# Substitutions in a minibinder against a MarR family protein

The target was a MarR family protein from Rhodobacterales.

Target sequence: MNNLNSIFQLRSVLLQMERDIGLDELSAIEKDILLAAHSLTANKNDVVASQQIRCHALVEAMAPASFHRALRSLLEQGFLERAGDSKAKSYVVRSDLINR

Starting binder: SRIRRAIRLLKKLIKESGASSEVKAELISALDDFDSFISSPDSTDIDEFAEALAKLYRARRAFAKEDKESRKAIVAAVADLGFILEVFFRRSQ

Predicted structure:
């Protein structure tokens, strides 16, 4: 009755707001990883394990090479920061760095 | 406001989903908690905003456990909206 139309309208509105805040410069894979990591945080500065992100519904279907490449790109761009030692890969989402 | 329109569309999709009534109600309630923030972002306390955001993500996690294909789109949209709300809050401070 209205599911496909409502889904498309919602996606259109969200895409416009993403452009307004600067997320449109990320690849689809990078955006999905960032949003998955962000959705796993309950509070600012919460630490998210790499495995939690990898198992997230937005991410789980990605090829491992694509996931690791995009994760590295997000770290290089500053959207994610490493939160722990080198053995336990975990991250903090830097939502305060996407302000333009 | 685009945020209000996004919330309205999202609530419609949640209501039409196959999730349990309790899970739907929790997610809709969490979205409704942002109405006053969207109206008066300058007046919203950081602790109030953080609590509303935490409630949203808890409700989203509960919704996601009832995993069906139609719910993946809703789950993704809530994550996107939560991130947008946080950016909007920071810009209003």
């Amino acid at each position: 009755m209205n599911n496909l139309n409502s889904i498309f309208q919602l996606r259109s509105v969200l895409l416009q707001m993403e452009r307004d805040i600067g997320l449109d410069e990320l690849s689809a894979i990078e955006k999905d990883i960032l949003l998955a990591a962000h959705s796993l945080t309950a509070n600012k500065n919460d630490v998210v394990a790499s495995q939690q992100i990898r198992c997230h519904a937005l991410v789980e279907a990605m090829a491992p090479a694509s996931f690791h490449r995009a994760l590295r790109s997000l770290l290089e761009q500053g959207f994610l920061e490493r939160a722990g030692d080198s053995k336990a890969k975990s991250y903090v989402v830097r939502s305060d760095l996407i302000n333009r | 406001s685009r945020i209000r329109r996004a919330i309205r569309l999202l609530k419609k999709l949640i209501k039409e989903s196959g999730a349990s009534s309790e899970v739907k109600a929790e997610l809709i309630s969490a979205l409704d908690d942002f109405d006053s923030f969207i109206s008066s972002p300058d007046s919203t306390d950081i602790d109030e905003f953080a609590e509303a955001l935490a409630k949203l993500y808890r409700a989203r996690r509960a919704f996601a456990k009832e995993d069906k294909e139609s719910r993946k789109a809703i789950v993704a949209a809530v994550a996107d909206l939560g991130f947008i709300l946080e950016v909007f809050f920071r810009r209003s401070q």

All structures and binding effects described here were predicted by computation, not measured.

## 1. Leu13Glu/Arg91Lys

The starting binder was the first template, the design to beat. Its Leu13 lay against target Ser6 and Ile7, while its Arg91 touched target Ile21 and hydrogen-bonded to Asn99. Leu13Glu/Arg91Lys showed a predicted loss in affinity and was dropped. No reliable binding pose emerged, and neither substitution could be blamed individually.

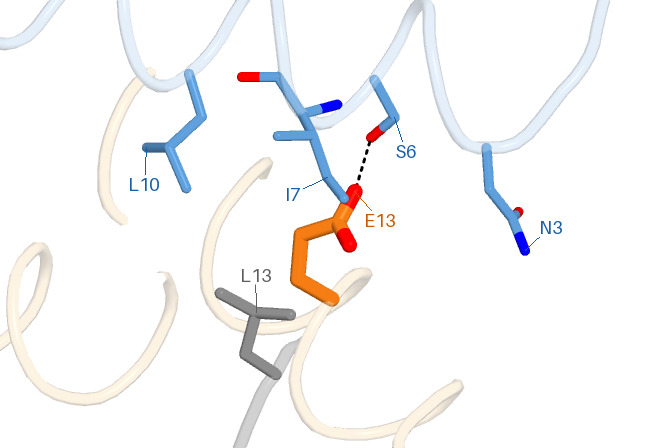
Leu13Glu near target Ser6 and Ile7, with the old side chain gray, the new one orange and target residues blue. The close-ups each come from a single predicted structure, whose polar contacts are dashed; the text counts only contacts that most of the models share.

## 2. Leu13Phe/Phe83Gly

This candidate again replaced binder Leu13, along with Phe83, which nestled among target Leu23, Leu34, Leu35, His38, Ser95 and Ile98. Predicted association was strongly disfavored relative to the template, which stayed. The binder could not be placed confidently. Removing a ring from that largely hydrophobic patch was a plausible cause, though not tested alone.

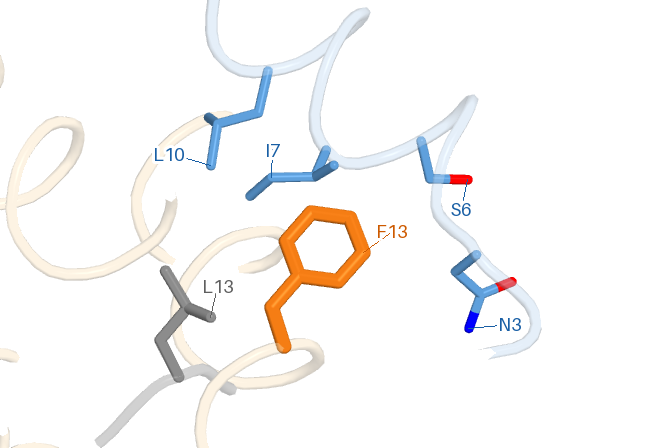
Leu13Phe with target Asn3, Ser6, Ile7 and Leu10.

## 3. Glu86Val

Glu86, in binder helix 4, hydrogen-bonded to target His38 and Ser95. The Glu86Val candidate was predicted to bind more weakly than the template and was discarded. Its pose was uncertain, but valine's inability to form those bonds may have mattered.

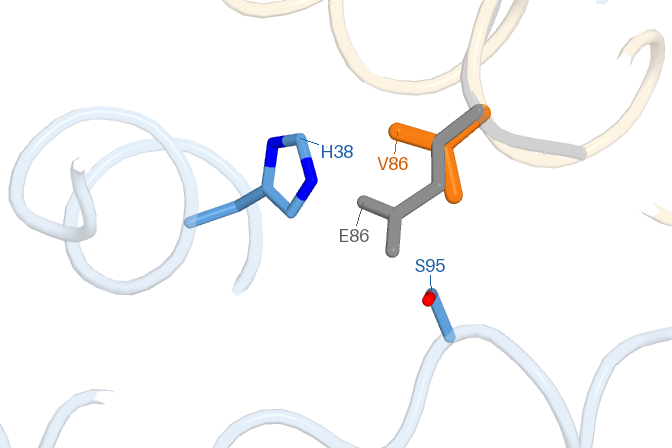
Glu86Val laid onto the template's pose, with target His38 and Ser95.

## 4. Leu53Arg

Leu53, in binder helix 3, had no consistent contact with the target. Leu53Arg was predicted to bind better and became the template. The arginine hydrogen-bonded to target His38 and Thr41, including the latter's backbone, and rested against Ala42. Its reach and polar tip may have helped engage this loop, although new contacts also appeared at binder Leu81 and Arg90.

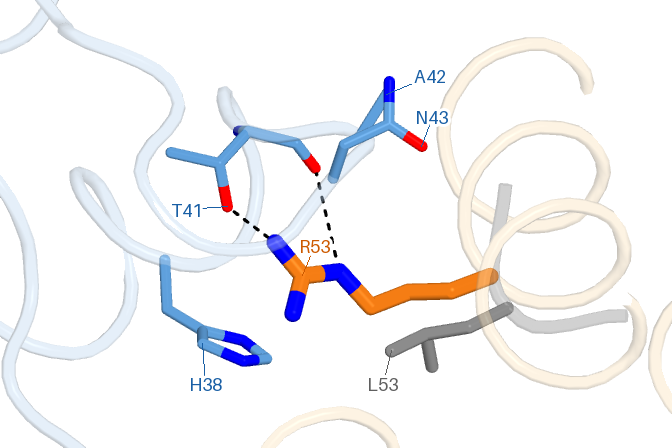
Leu53Arg with target His38, Thr41, Ala42 and Asn43.

## 5. Lys12Leu/Asp80Ala

Binder Lys12 grazed target Asn2 and Ser6, while binder Asp80 sat against target Leu14, Leu35 and the similarly charged Glu18. Introducing Lys12Leu/Asp80Ala improved predicted binding, and both substitutions were carried forward. Leu12 made no lasting contact, and Ala80 kept only target Leu14. Relief of repulsion from Glu18 was a likely contributor, but the two substitutions were never separated.

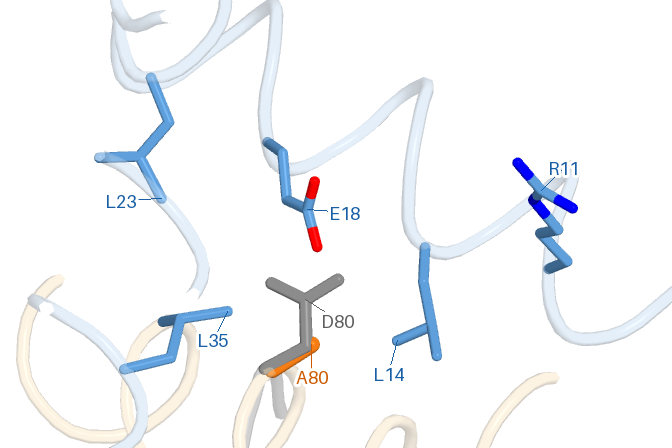
Asp80Ala with target Leu14, Glu18 and Leu35.

## 6. Ala79Phe

Ala79, in binder helix 4, lightly touched target Leu35, Ser39 and Leu58. Modeling suggested that Ala79Phe cost much affinity, so alanine stayed. The ring pressed on target Ser39, His56 and Leu58, while binder Tyr57 lost its hydrogen bond to target His38. The added bulk may have disturbed the surrounding fit.

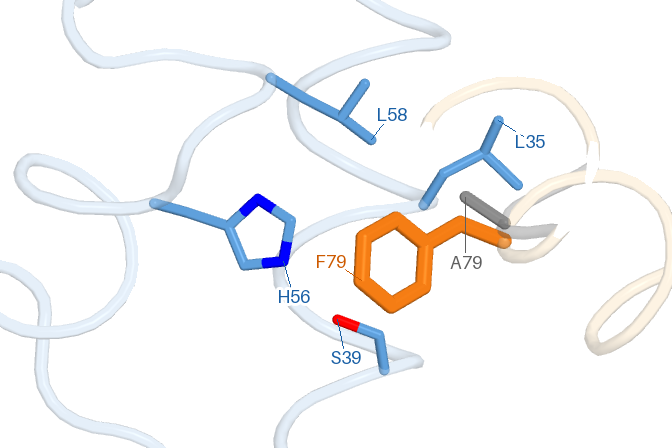
Ala79Phe with target Leu35, Ser39, His56 and Leu58.

## 7. Glu16Ser

Glu16, in binder helix 1, brushed target Met1 and Asn3. Glu16Ser showed essentially no change in computed affinity and was not kept. Serine hydrogen-bonded to Asn3, but a bond so near the chain's end may have been worth little.

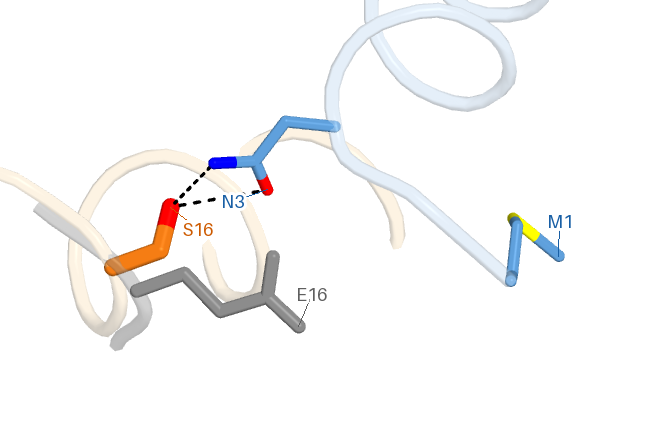
Glu16Ser with target Met1 and Asn3.

## 8. Tyr57Asn/Phe83Gln

Binder Tyr57 hydrogen-bonded to target His38 and touched Ser39, while binder Phe83 occupied the hydrophobic patch. With Tyr57Asn/Phe83Gln, predicted association was heavily disfavored, and the template stood. No dependable pose was found. The result again suggested a need for Phe83, though a second substitution again clouded the inference.

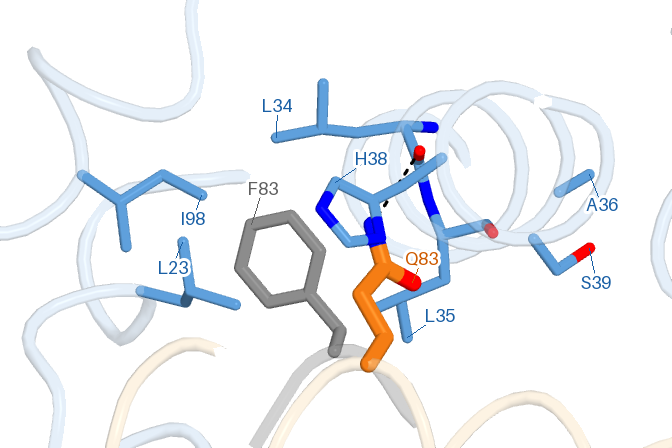
Phe83Gln with target Leu23, Leu34, Leu35, His38 and Ile98.

## 9. Arg5Asp/Glu86Gln

Binder Arg5 skimmed target Gln9 and Val13, and binder Glu86 now simply leaned on target His38. The Arg5Asp/Glu86Gln candidate bound more weakly in the model and was dropped. Asp5 had no stable partner, while Gln86 still touched His38. Either charge change could have been responsible.

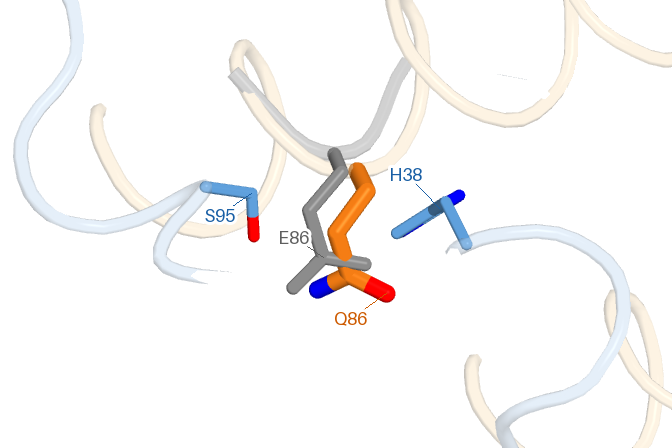
Glu86Gln with target His38 and Ser95.

## 10. Ala50Gly

Ala50, in binder helix 3, only just reached target Ala42 and Asn43. Ala50Gly was expected to bind about as well as the template, which was retained. Glycine kept the same faint contacts, suggesting that the methyl group contributed little.

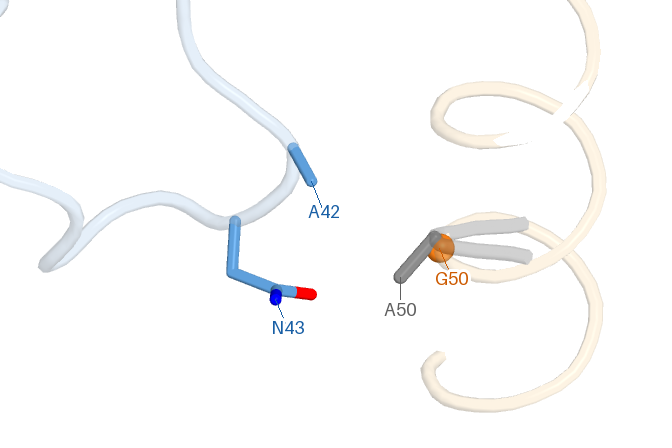
Ala50Gly with target Ala42 and Asn43.

## 11. Arg53Leu

Binder Arg53 hydrogen-bonded to target His38 and Thr41 and touched Ala42. The reversion Arg53Leu brought no real shift in predicted binding, and arginine stayed. Leucine lost those bonds and merely grazed His38. Binder Glu86 regained a hydrogen bond to His38, perhaps compensating, but the contacts did not fully explain why arginine had helped earlier.

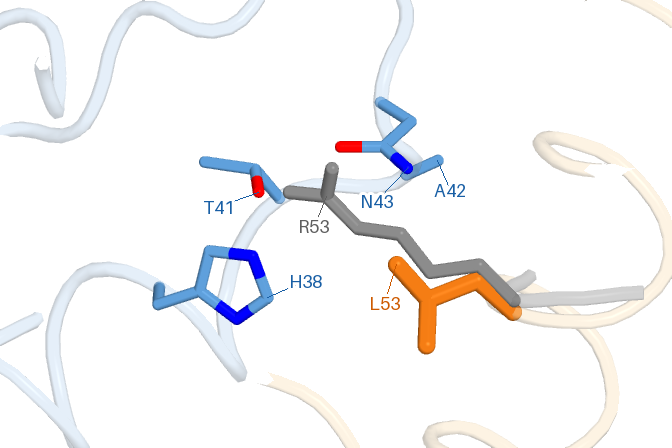
Arg53Leu with target His38, Thr41, Ala42 and Asn43.

## 12. Tyr57Phe

Tyr57, in binder helix 3, still bonded to target His38 and lay against Ser39. Modeling suggested that, with Tyr57Phe, the binder gained affinity, making it the new template. The ring now met target Leu40, Thr41 and Ala42, and binder Ala76 reached target Leu58. Shedding the hydroxyl may have let the ring settle into packing worth more than the hydrogen bond.

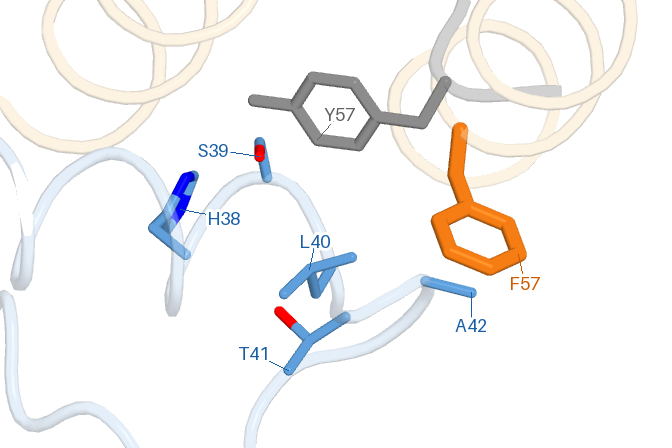
Tyr57Phe with target His38 through Ala42.

## 13. Arg53Gln

Binder Arg53 now lay along target His38, Ala42 and Asn43 and hydrogen-bonded to Thr41. Arg53Gln showed a large predicted loss in affinity and was rejected. Glutamine scarcely reached His38 and Ala42. Lost contacts alone seemed an insufficient reason, since leucine had been tolerated. Arginine may have mattered more alongside Phe57, or the site may have disliked a shorter polar side chain.

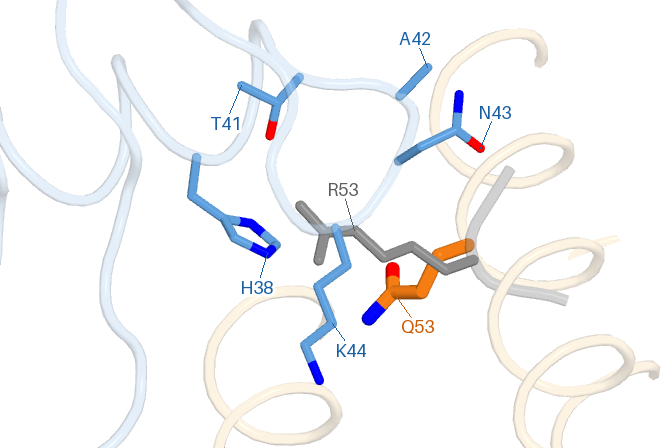
Arg53Gln with target His38 and Thr41 through Lys44.

## 14. Arg5Val

In this template, binder Arg5 hydrogen-bonded to target Gln9. For the Arg5Val candidate, computed association was disfavored, so arginine remained. Valine made no persistent contact, and binder Phe57 lost target Leu40 and Thr41. Like aspartate earlier, valine was perhaps too short to reach the target helix.

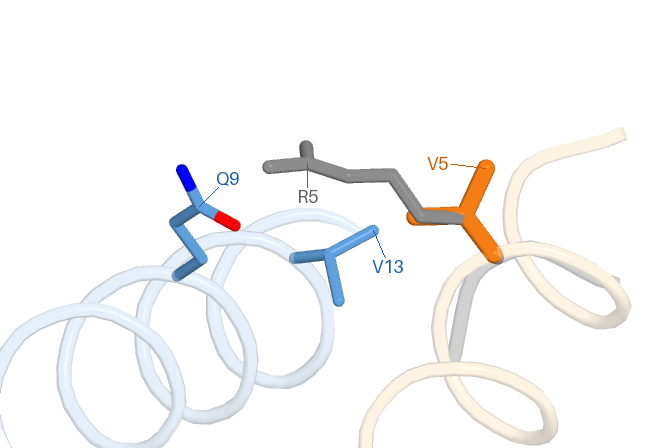
Arg5Val with target Gln9 and Val13.

## 15. Leu81Asp

Leu81, in binder helix 4, made only glancing contact with target Leu14. The Leu81Asp candidate was predicted to bind far more weakly and was discarded. Aspartate kept that marginal contact, which left the loss unexplained. A charge here may have upset the binder's own hydrophobic packing.

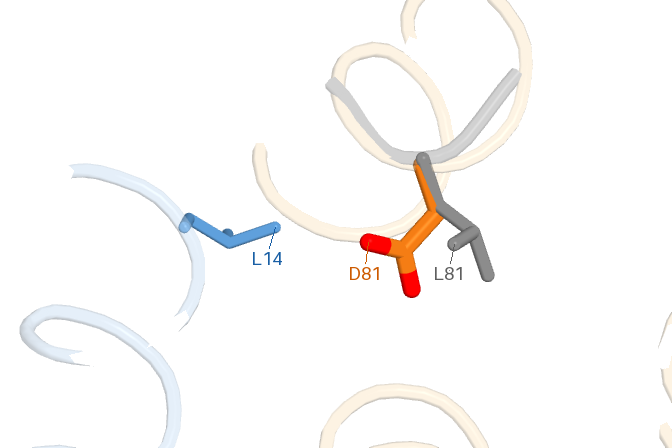
Leu81Asp with target Leu14.

## 16. Arg2Lys

Arg2, in binder helix 1, rested on target Val13 and Met17 and formed a salt bridge with Asp20. Arg2Lys was expected to bind about the same and was not adopted. Lysine preserved these interactions, suggesting that either long, positive side chain would serve.

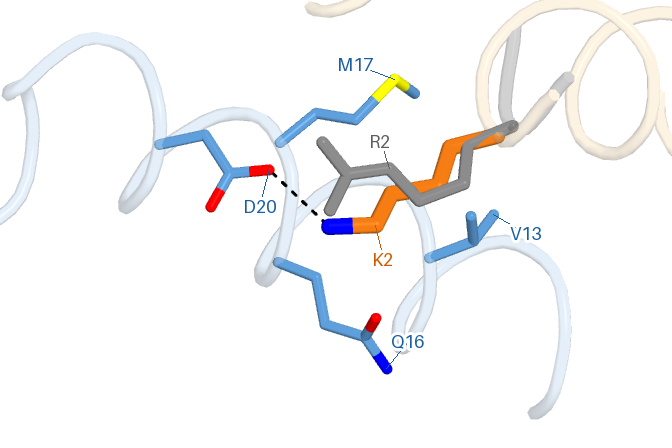
Arg2Lys with target Val13, Met17 and Asp20.

## 17. Gly82Asn

Gly82, in binder helix 4, sat just within reach of target His38. Introducing Gly82Asn brought a decline in predicted binding, so glycine stayed. Asparagine pressed against His38 while binder Arg53 lost its packing there, which suggested crowding.

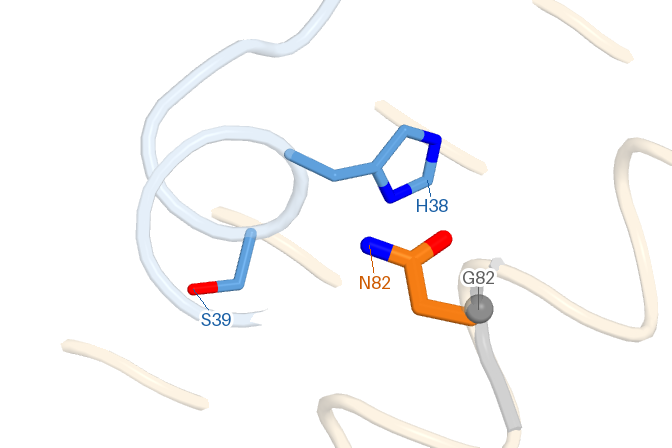
Gly82Asn with target His38 and Ser39.

## What this target wants from a binder

The best design carried Lys12Leu/Leu53Arg/Tyr57Phe/Asp80Ala and was predicted to bind far better than the starting binder.

Final binder: SRIRRAIRLLKLLIKESGASSEVKAELISALDDFDSFISSPDSTDIDEFAEARAKLFRARRAFAKEDKESRKAIVAAVAALGFILEVFFRRSQ

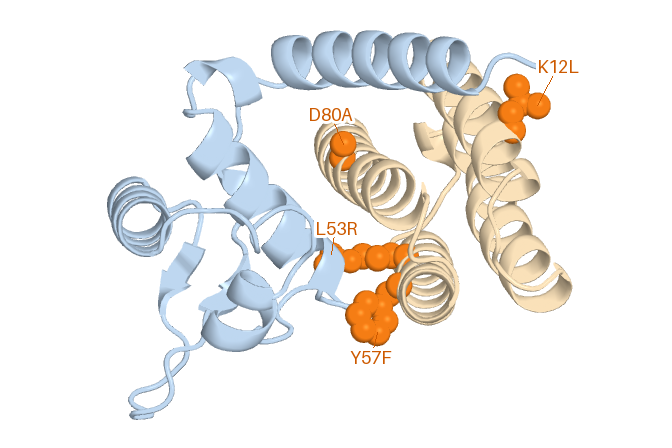
The final complex, with the target pale blue, the binder pale orange and side chains that differ from the start as orange spheres.

The predictions favored a hydrophobic center on binder helix 4. In the confidently modeled final complex, Phe83 sat among target Ile21, Leu23, Leu34, Leu35 and Ile98, while binder Ile84 and Val87 covered target Met17 and Ile21. Nearby binder positions did best with small residues at 79 and 82, leucine at 81, glutamate at 86 and, probably, no negative charge at 80.

On helix 3, the predictions favored phenylalanine over tyrosine at 57 and arginine at 53, both facing the target loop around Thr41, although leucine matched arginine in one template. On helix 1, they favored arginine at 5 and accepted either arginine or lysine at 2, opposite target Asp20. Binder Leu9, Leu10 and Leu13 supplied nonpolar packing against the target's first helix.

The predictions argued most strongly against bulk at binder position 79, an acid at 81, glutamine at 53 and, on the evidence of paired substitutions only, giving up the ring at 83.